# Refining a helical minibinder against RaiA

The starting design was a 72-residue minibinder that laid two helices against ribosome-associated translation inhibitor RaiA from Psychrilyobacter.

Target sequence: MRTIIRGRHLEVTEGIRNYAEKRFGKLETYFNNIDETEVVLKYEDKKVYGVEVIVNTKGNKYIAKTKGGELYAEIDRAKEKIKGVLTKEKKKIIDGKREEKIENE

Starting binder: MSRRERLEAIEEAEEIVRHQRRSAERVFRREIREAAEAGDPEEFEEDAELFRQISREIRRALRRLERARRAV

A model of the two together, with the target as the first chain:
Amino acid sequence: MRTIIRGRHLEVTEGIRNYAEKRFGKLETYFNNIDETEVVLKYEDKKVYGVEVIVNTKGNKYIAKTKGGELYAEIDRAKEKIKGVLTKEKKKIIDGKREEKIENE
Amino acid sequence: MSRRERLEAIEEAEEIVRHQRRSAERVFRREIREAAEAGDPEEFEEDAELFRQISREIRRALRRLERARRAV
């Protein structure tokens, strides 16, 4: 998995990059089909920060966005949000296999 | 850009950096505590090292802004 951190109107320091890479790098612990995770960190004026996460898997793209007043909190919120999206997708696959098994019995 | 406008831009940048510092302090205090409570020394050290790195970057940014203020 590749994690790309980009900034928009916000300097992405080595510390910010390392923090974001640590947070989003753990997604492959839960989901093994991720090809790339892109995280865009934005400053939107008056101490409002935006975080957009784009996860590309084979054949699918998942997006989560957060906005708020604390950069590191928004990074954490965006990671939890995208993890939730991916978890729901994984659960749908498991439930589909369970229903197929019941139908074949 | 006037002297007043330059000072206002510096003050805004300082407040942004201080706000980022407060945000980092809250998040890392929580995460380091959680790593300690879990008895996970590798996670504890990773979180502590990241916090030290970010703290150094914040201090450098504030020093740069102070130098800019003095040059106004």
């Amino acid at each position: 998995m590749r994690t790309i951190i980009r900034g928009r109107h916000l300097e992405v320091t080595e510390g910010i990059r390392n923090y974001a890479e640590k947070r989003f790098g753990k997604l492959e612990t839960y989901f093994n089909n991720i090809d790339e995770t892109e995280v865009v960190l934005k400053y939107e004026d008056k101490k409002v920060y935006g975080v957009e996460v784009i996860v590309n898997t084979k054949g699918n793209k998942y997006i989560a966005k957060t906005k708020g007043g604390e950069l590191y909190a928004e990074i954490d919120r965006a990671k939890e949000k995208i993890k939730g999206v991916l978890t729901k997708e994984k659960k749908k696959i498991i439930d589909g296999k369970r229903e197929e098994k019941i139908e074949n019995e | 850009m006037s002297r007043r406008e330059r000072l206002e831009a510096i003050e805004e940048a300082e407040e942004i950096v201080r706000h980022q510092r407060r945000s980092a302090e809250r998040v890392f205090r929580r995460e380091i505590r959680e790593a300690a409570e879990a008895g996970d020394p590798e996670e504890f050290e990773e979180d502590a090292e990241l916090f030290r790195q970010i703290s150094r970057e914040i201090r450098r940014a504030l020093r740069r802004l102070e130098r800019a203020r003095r040059a106004v």

The binder's first helix ran past target Tyr43, Lys47, Glu70 and Tyr72. Its second covered target Gly15, Asn18 and Tyr19, with acidic side chains meeting target Lys22. All structures were computed, and changes in binding were judged by prediction rather than by experiment. Each variant was built on the best design so far, the incumbent, and compared with it.

## 1. Positions 12 and 24

Threonine in place of Glu12 and valine in place of Ala24, both in the first helix, ranked worse. Glu12 had lain near the like-charged target Asp45, and Ala24 against target Tyr72. The variant could not be placed reliably on the target, and neither mutation could be blamed alone.

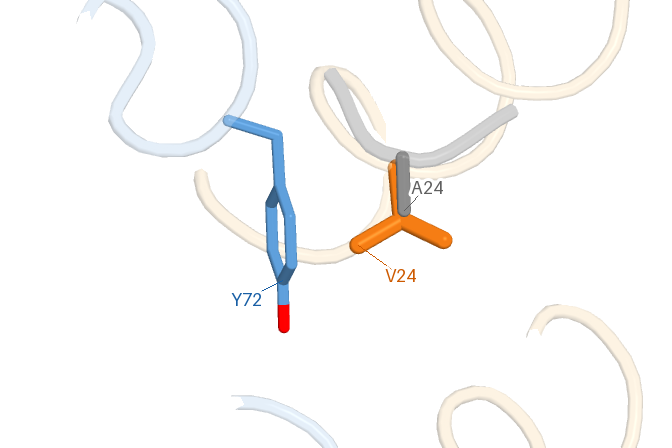
Valine (orange) in place of binder Ala24 (gray), with target Tyr72 (blue). Here and below, any dashes link polar atoms that lie close in one sampled model; the text goes by what most predictions agree on, which may be fewer bonds.

## 2. Position 50

With glutamine in place of Leu50, in the second helix, the design ranked far worse. Leucine had rested on target Asn18 and Tyr19, and no dependable arrangement emerged without it. A polar amide was probably a poor substitute for hydrocarbon against the aromatic ring.

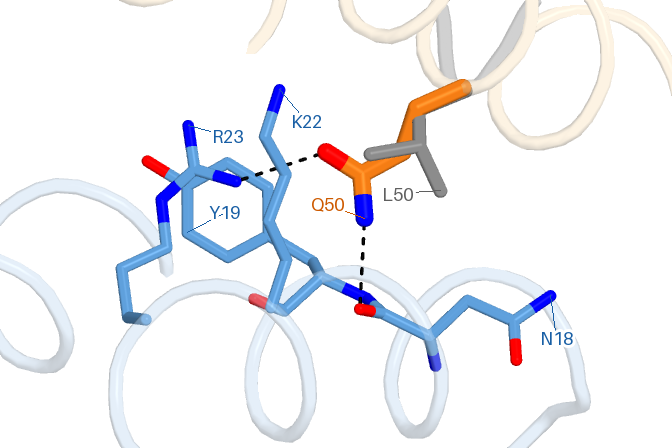
Glutamine in place of binder Leu50, with target Asn18, Tyr19, Lys22 and Arg23.

## 3. Position 61

Glutamine in place of Ala61, farther along the second helix, ranked better and was kept. Alanine had made no lasting contact, whereas glutamine lay against target Glu11 and hydrogen-bonded to it. Binder Arg64 also gained a salt bridge to that glutamate, suggesting that the longer side chain helped secure this target loop.

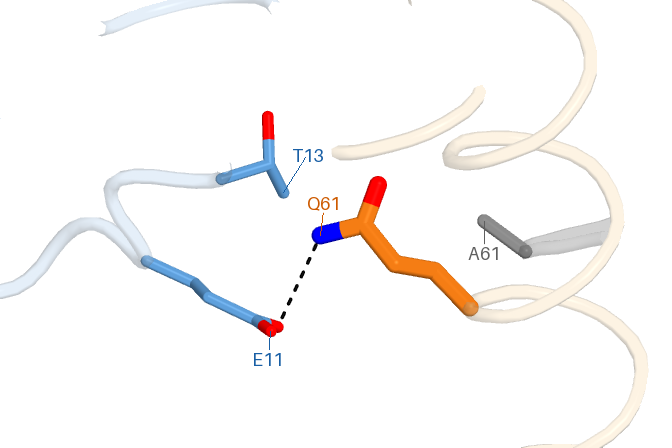
Glutamine in place of binder Ala61, with target Glu11 and Thr13.

## 4. Position 26

Asparagine in place of Arg26, in the first helix, ranked about the same, so the incumbent stayed. A salt bridge to target Glu70 became a hydrogen bond, which apparently served about as well.

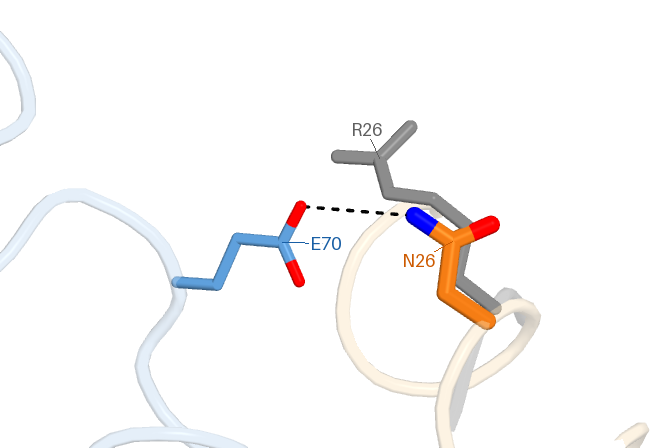
Asparagine in place of binder Arg26, with target Glu70.

## 5. Position 24

The variant with leucine in place of Ala24 ranked worse. Leucine still touched target Tyr72, but binder Gln20 lost its packing against target Tyr49, and binder Gln61 its hydrogen bond to target Glu11. Extra bulk in a close fit may have shifted the whole binder.

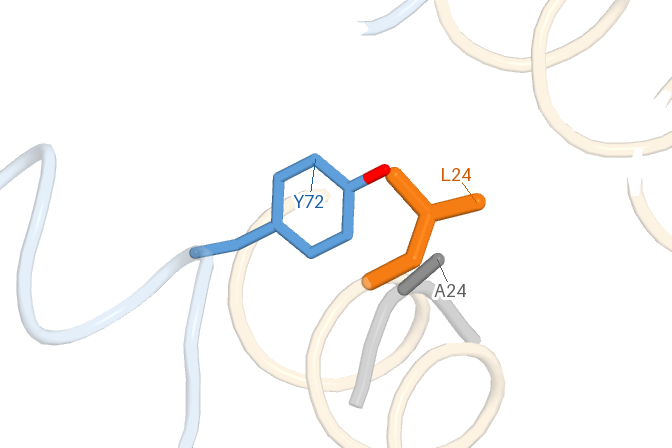
Leucine in place of binder Ala24, with target Tyr72.

## 6. Position 22

Isoleucine in place of Arg22, in the first helix, left the ranking essentially unchanged and was not kept. Arginine had sat near the likewise positive target Lys47, while isoleucine made no consistent contact. Any repulsion there seemed to cost little.

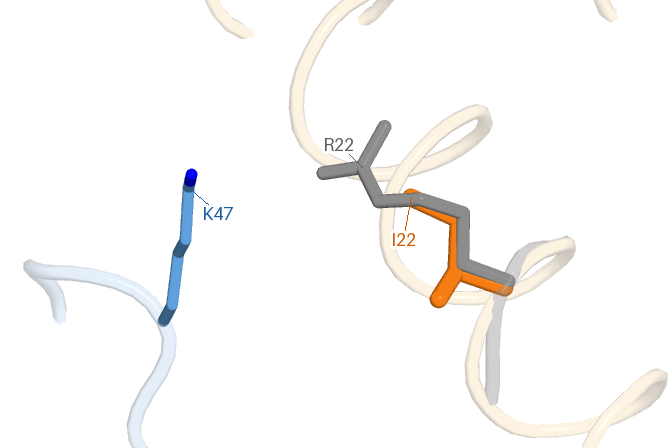
Isoleucine in place of binder Arg22, with target Lys47.

## 7. Position 12

Methionine in place of Glu12 ranked worse. It removed a negative charge near target Asp45 and found no partner of its own. Relieving repulsion would ordinarily help, so the contacts did not explain the result.

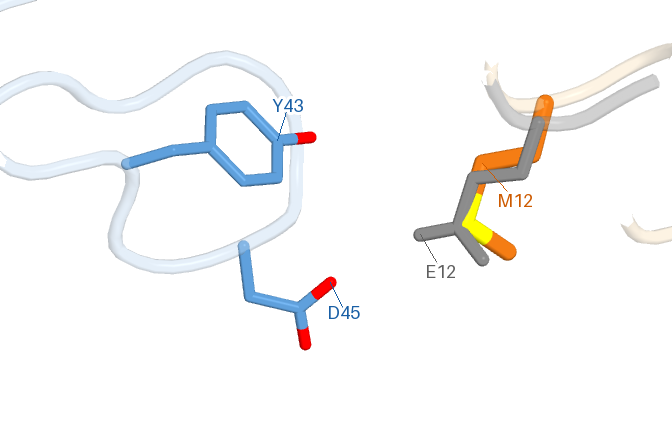
Methionine in place of binder Glu12, with target Tyr43 and Asp45.

## 8. Position 50

With phenylalanine in place of Leu50, the variant ranked worse. The ring kept the contacts with target Asn18 and Tyr19 and reached target Lys22, while binder Glu31 gained a hydrogen bond to the same tyrosine. Despite these additions, a large, flat ring may have suited the surface less well.

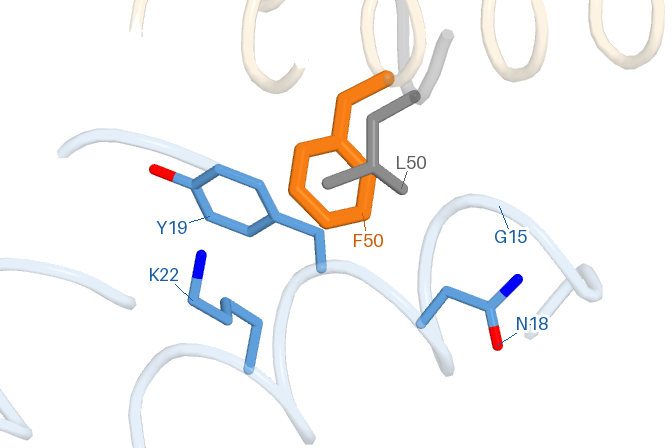
Phenylalanine in place of binder Leu50, with target Gly15, Asn18, Tyr19 and Lys22.

## 9. Position 20

Glutamate in place of Gln20, in the first helix, ranked about level with the incumbent and was set aside. These similarly shaped side chains both lay against target Tyr49 and Leu71. Glutamate also hydrogen-bonded to the tyrosine, without evident benefit.

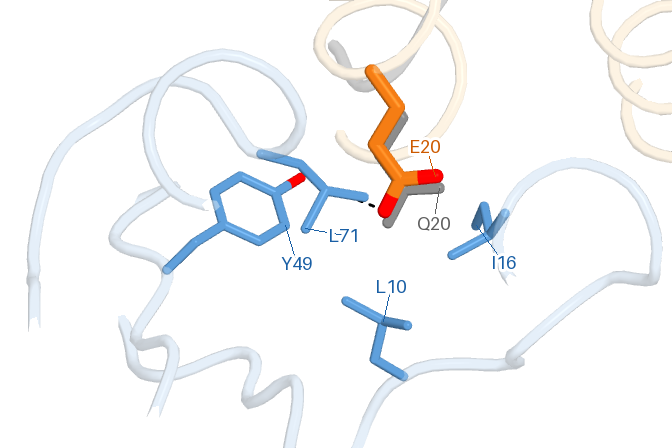
Glutamate in place of binder Gln20, with target Leu10, Ile16, Tyr49 and Leu71.

## 10. Position 57

Aspartate in place of Glu57, in the second helix, ranked better and gave a new incumbent. It preserved hydrogen bonds to target Thr13 and the backbone of target Gly15, but no longer leaned on target Glu14. Binder Ile54 also gained contact with target Tyr19. Carboxylates suit the exposed backbone amides at the start of a helix, and the shorter one plausibly reached this site while avoiding the neighboring acid.

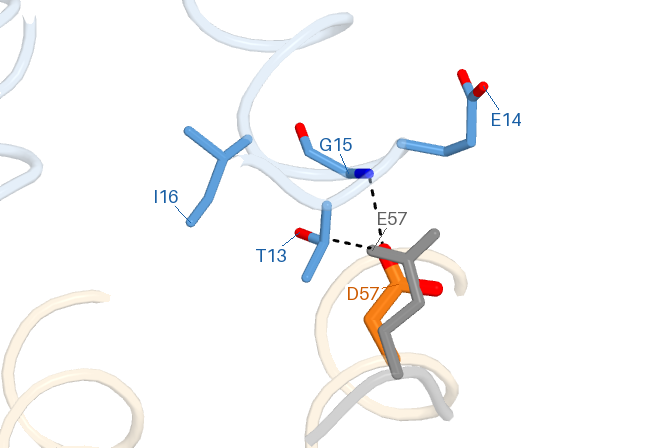
Aspartate in place of binder Glu57, with target Thr13, Glu14, Gly15 and Ile16.

## 11. Position 30

Glutamate in place of Arg30, in the first helix, made little difference to the ranking, and arginine stayed. Reversing the charge removed a salt bridge to target Asp76, which therefore appeared dispensable.

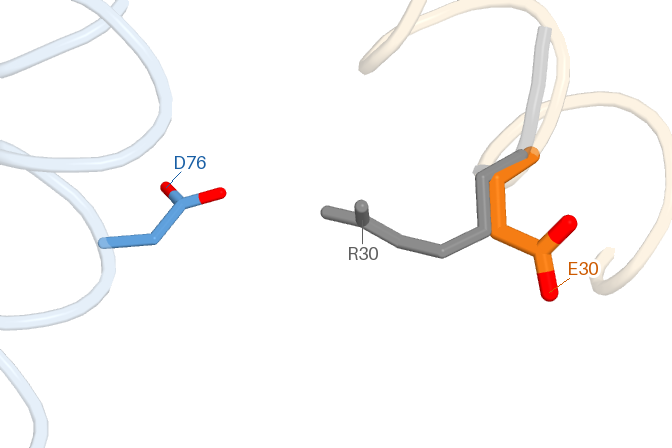
Glutamate in place of binder Arg30, with target Asp76.

## 12. Positions 24 and 64

Proline in place of Ala24, together with lysine in place of Arg64 in the second helix, ranked far worse. Alanine had touched target Tyr72 and arginine had paired with target Glu11, but the variant's placement was too uncertain to assign contacts. Proline tends to disrupt helices, making it the likelier cause, although neither mutation was tested alone.

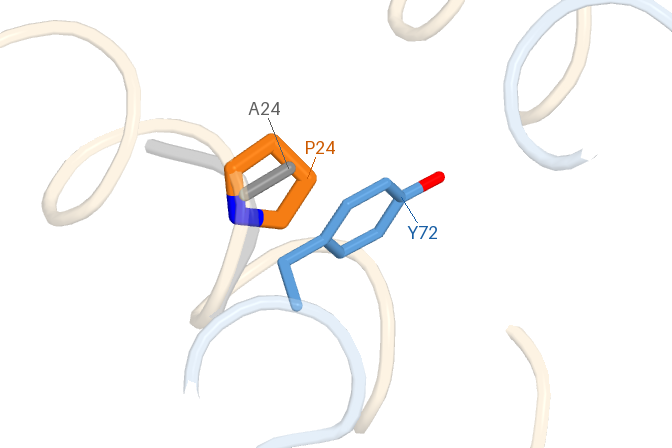
Proline in place of binder Ala24, with target Tyr72.

## 13. Positions 26 and 57

A variant carrying tyrosine in place of Arg26 and glutamate in place of Asp57 ranked far worse. Tyrosine only grazed target Glu70, forfeiting the salt bridge. Glutamate brought its charge near target Glu14, and binder Gln61 lost packing against target Glu11 and Thr13. Undoing the mutation of variant 10 probably contributed, while tyrosine's share remained unknown.

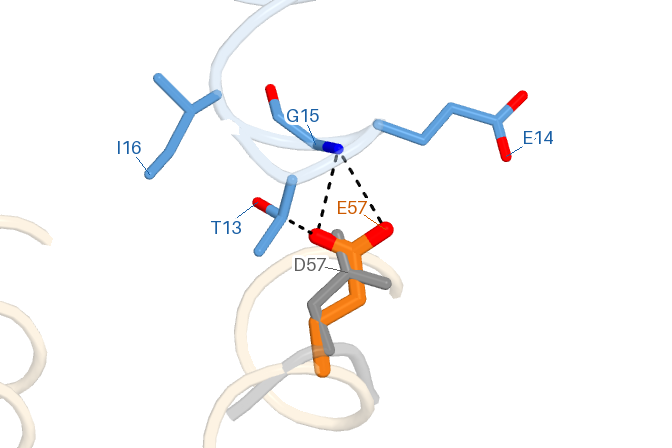
Glutamate in place of binder Asp57, with target Thr13, Glu14, Gly15 and Ile16.

## 14. Position 50

Isoleucine in place of Leu50 ranked better and was carried forward. It added target Lys22 to the contacts with target Asn18 and Tyr19, although binder Phe28 and Ile54 lost touch with that tyrosine. Phenylalanine had also reached the lysine, so the advantage more likely came from isoleucine's compact, branched shape.

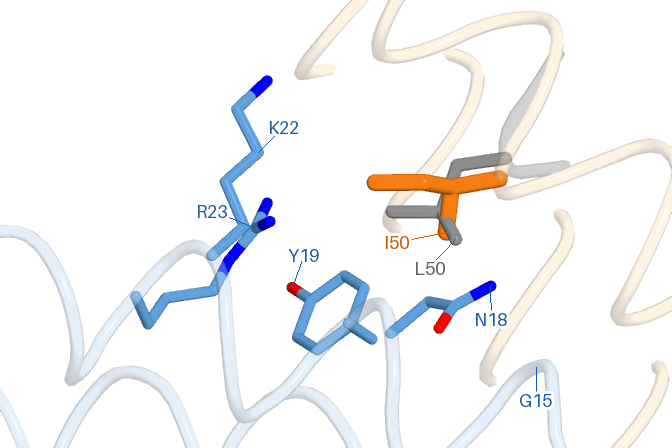
Isoleucine in place of binder Leu50, with target Asn18, Tyr19 and Lys22 among the residues drawn.

## 15. Positions 27 and 47

With alanine in place of Val27 in the first helix and glutamate in place of Asp47 in the second, the design ranked better, and both were kept. Alanine stayed against target Tyr19 but gave up target Tyr72. The longer acid bridged to target Arg23 as well as Lys22, and binder Ser23 gained hydrogen bonds to the backbone of target Leu71 and Tyr72. Closer seating, better charge pairing or both could have been responsible.

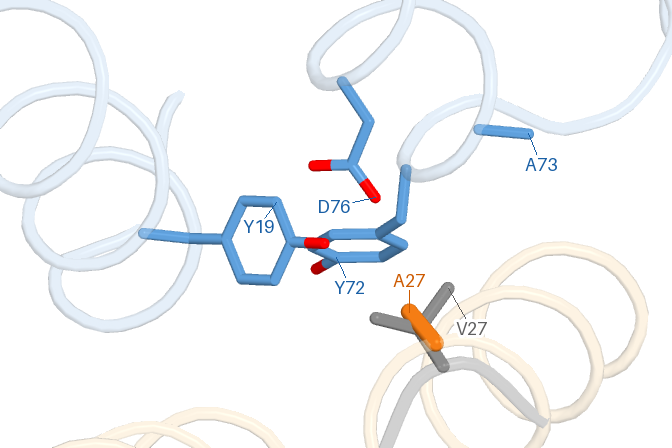
Alanine in place of binder Val27, with target Tyr19, Tyr72, Ala73 and Asp76.

## 16. Position 26

Lysine in place of Arg26 ranked on a par with the incumbent, which stayed. Both side chains lay along target Glu70 and formed a salt bridge with it, so either positive group seemed adequate.

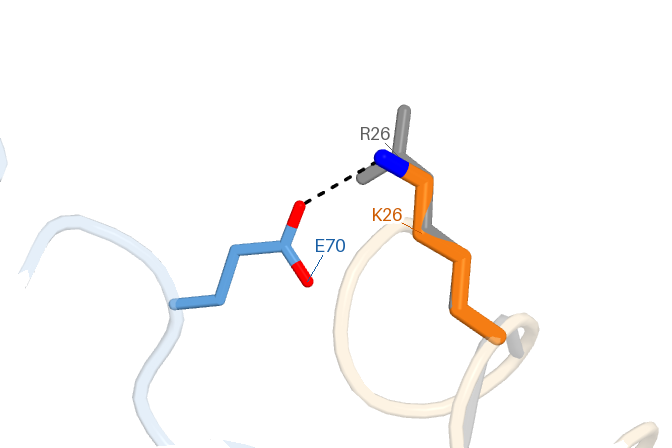
Lysine in place of binder Arg26, with target Glu70.

## What the target favored

Variant 15 was the best design, ranking far better than the start with a confidently predicted interface. It carried Ala27, Glu47, Ile50, Asp57 and Gln61.

Final binder: MSRRERLEAIEEAEEIVRHQRRSAERAFRREIREAAEAGDPEEFEEEAEIFRQISRDIRRQLRRLERARRAV

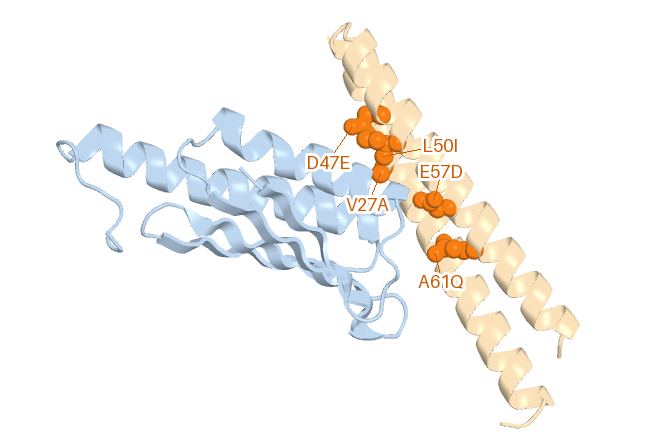
The final complex, with the target pale blue, the binder pale orange and side chains that differ from the start as orange spheres.

On the binder's second helix, the predictions favored a branched hydrocarbon at position 50 against target Tyr19, a short acid at 57 beside target Thr13 and Gly15, and glutamine at 61 to hydrogen-bond with target Glu11. On the first, they favored a small alanine at 24 against target Tyr72. Alanine at 27 and glutamate at 47, the latter reaching target Lys22 and Arg23, were supported only as a pair.

Binder positions 20, 22 and 30 tolerated the mutations tried, and 26 accepted lysine or asparagine as a partner for target Glu70. The predictions argued against glutamine or phenylalanine at 50, the longer acid at 57, methionine at 12, and bulk or, probably, proline at 24.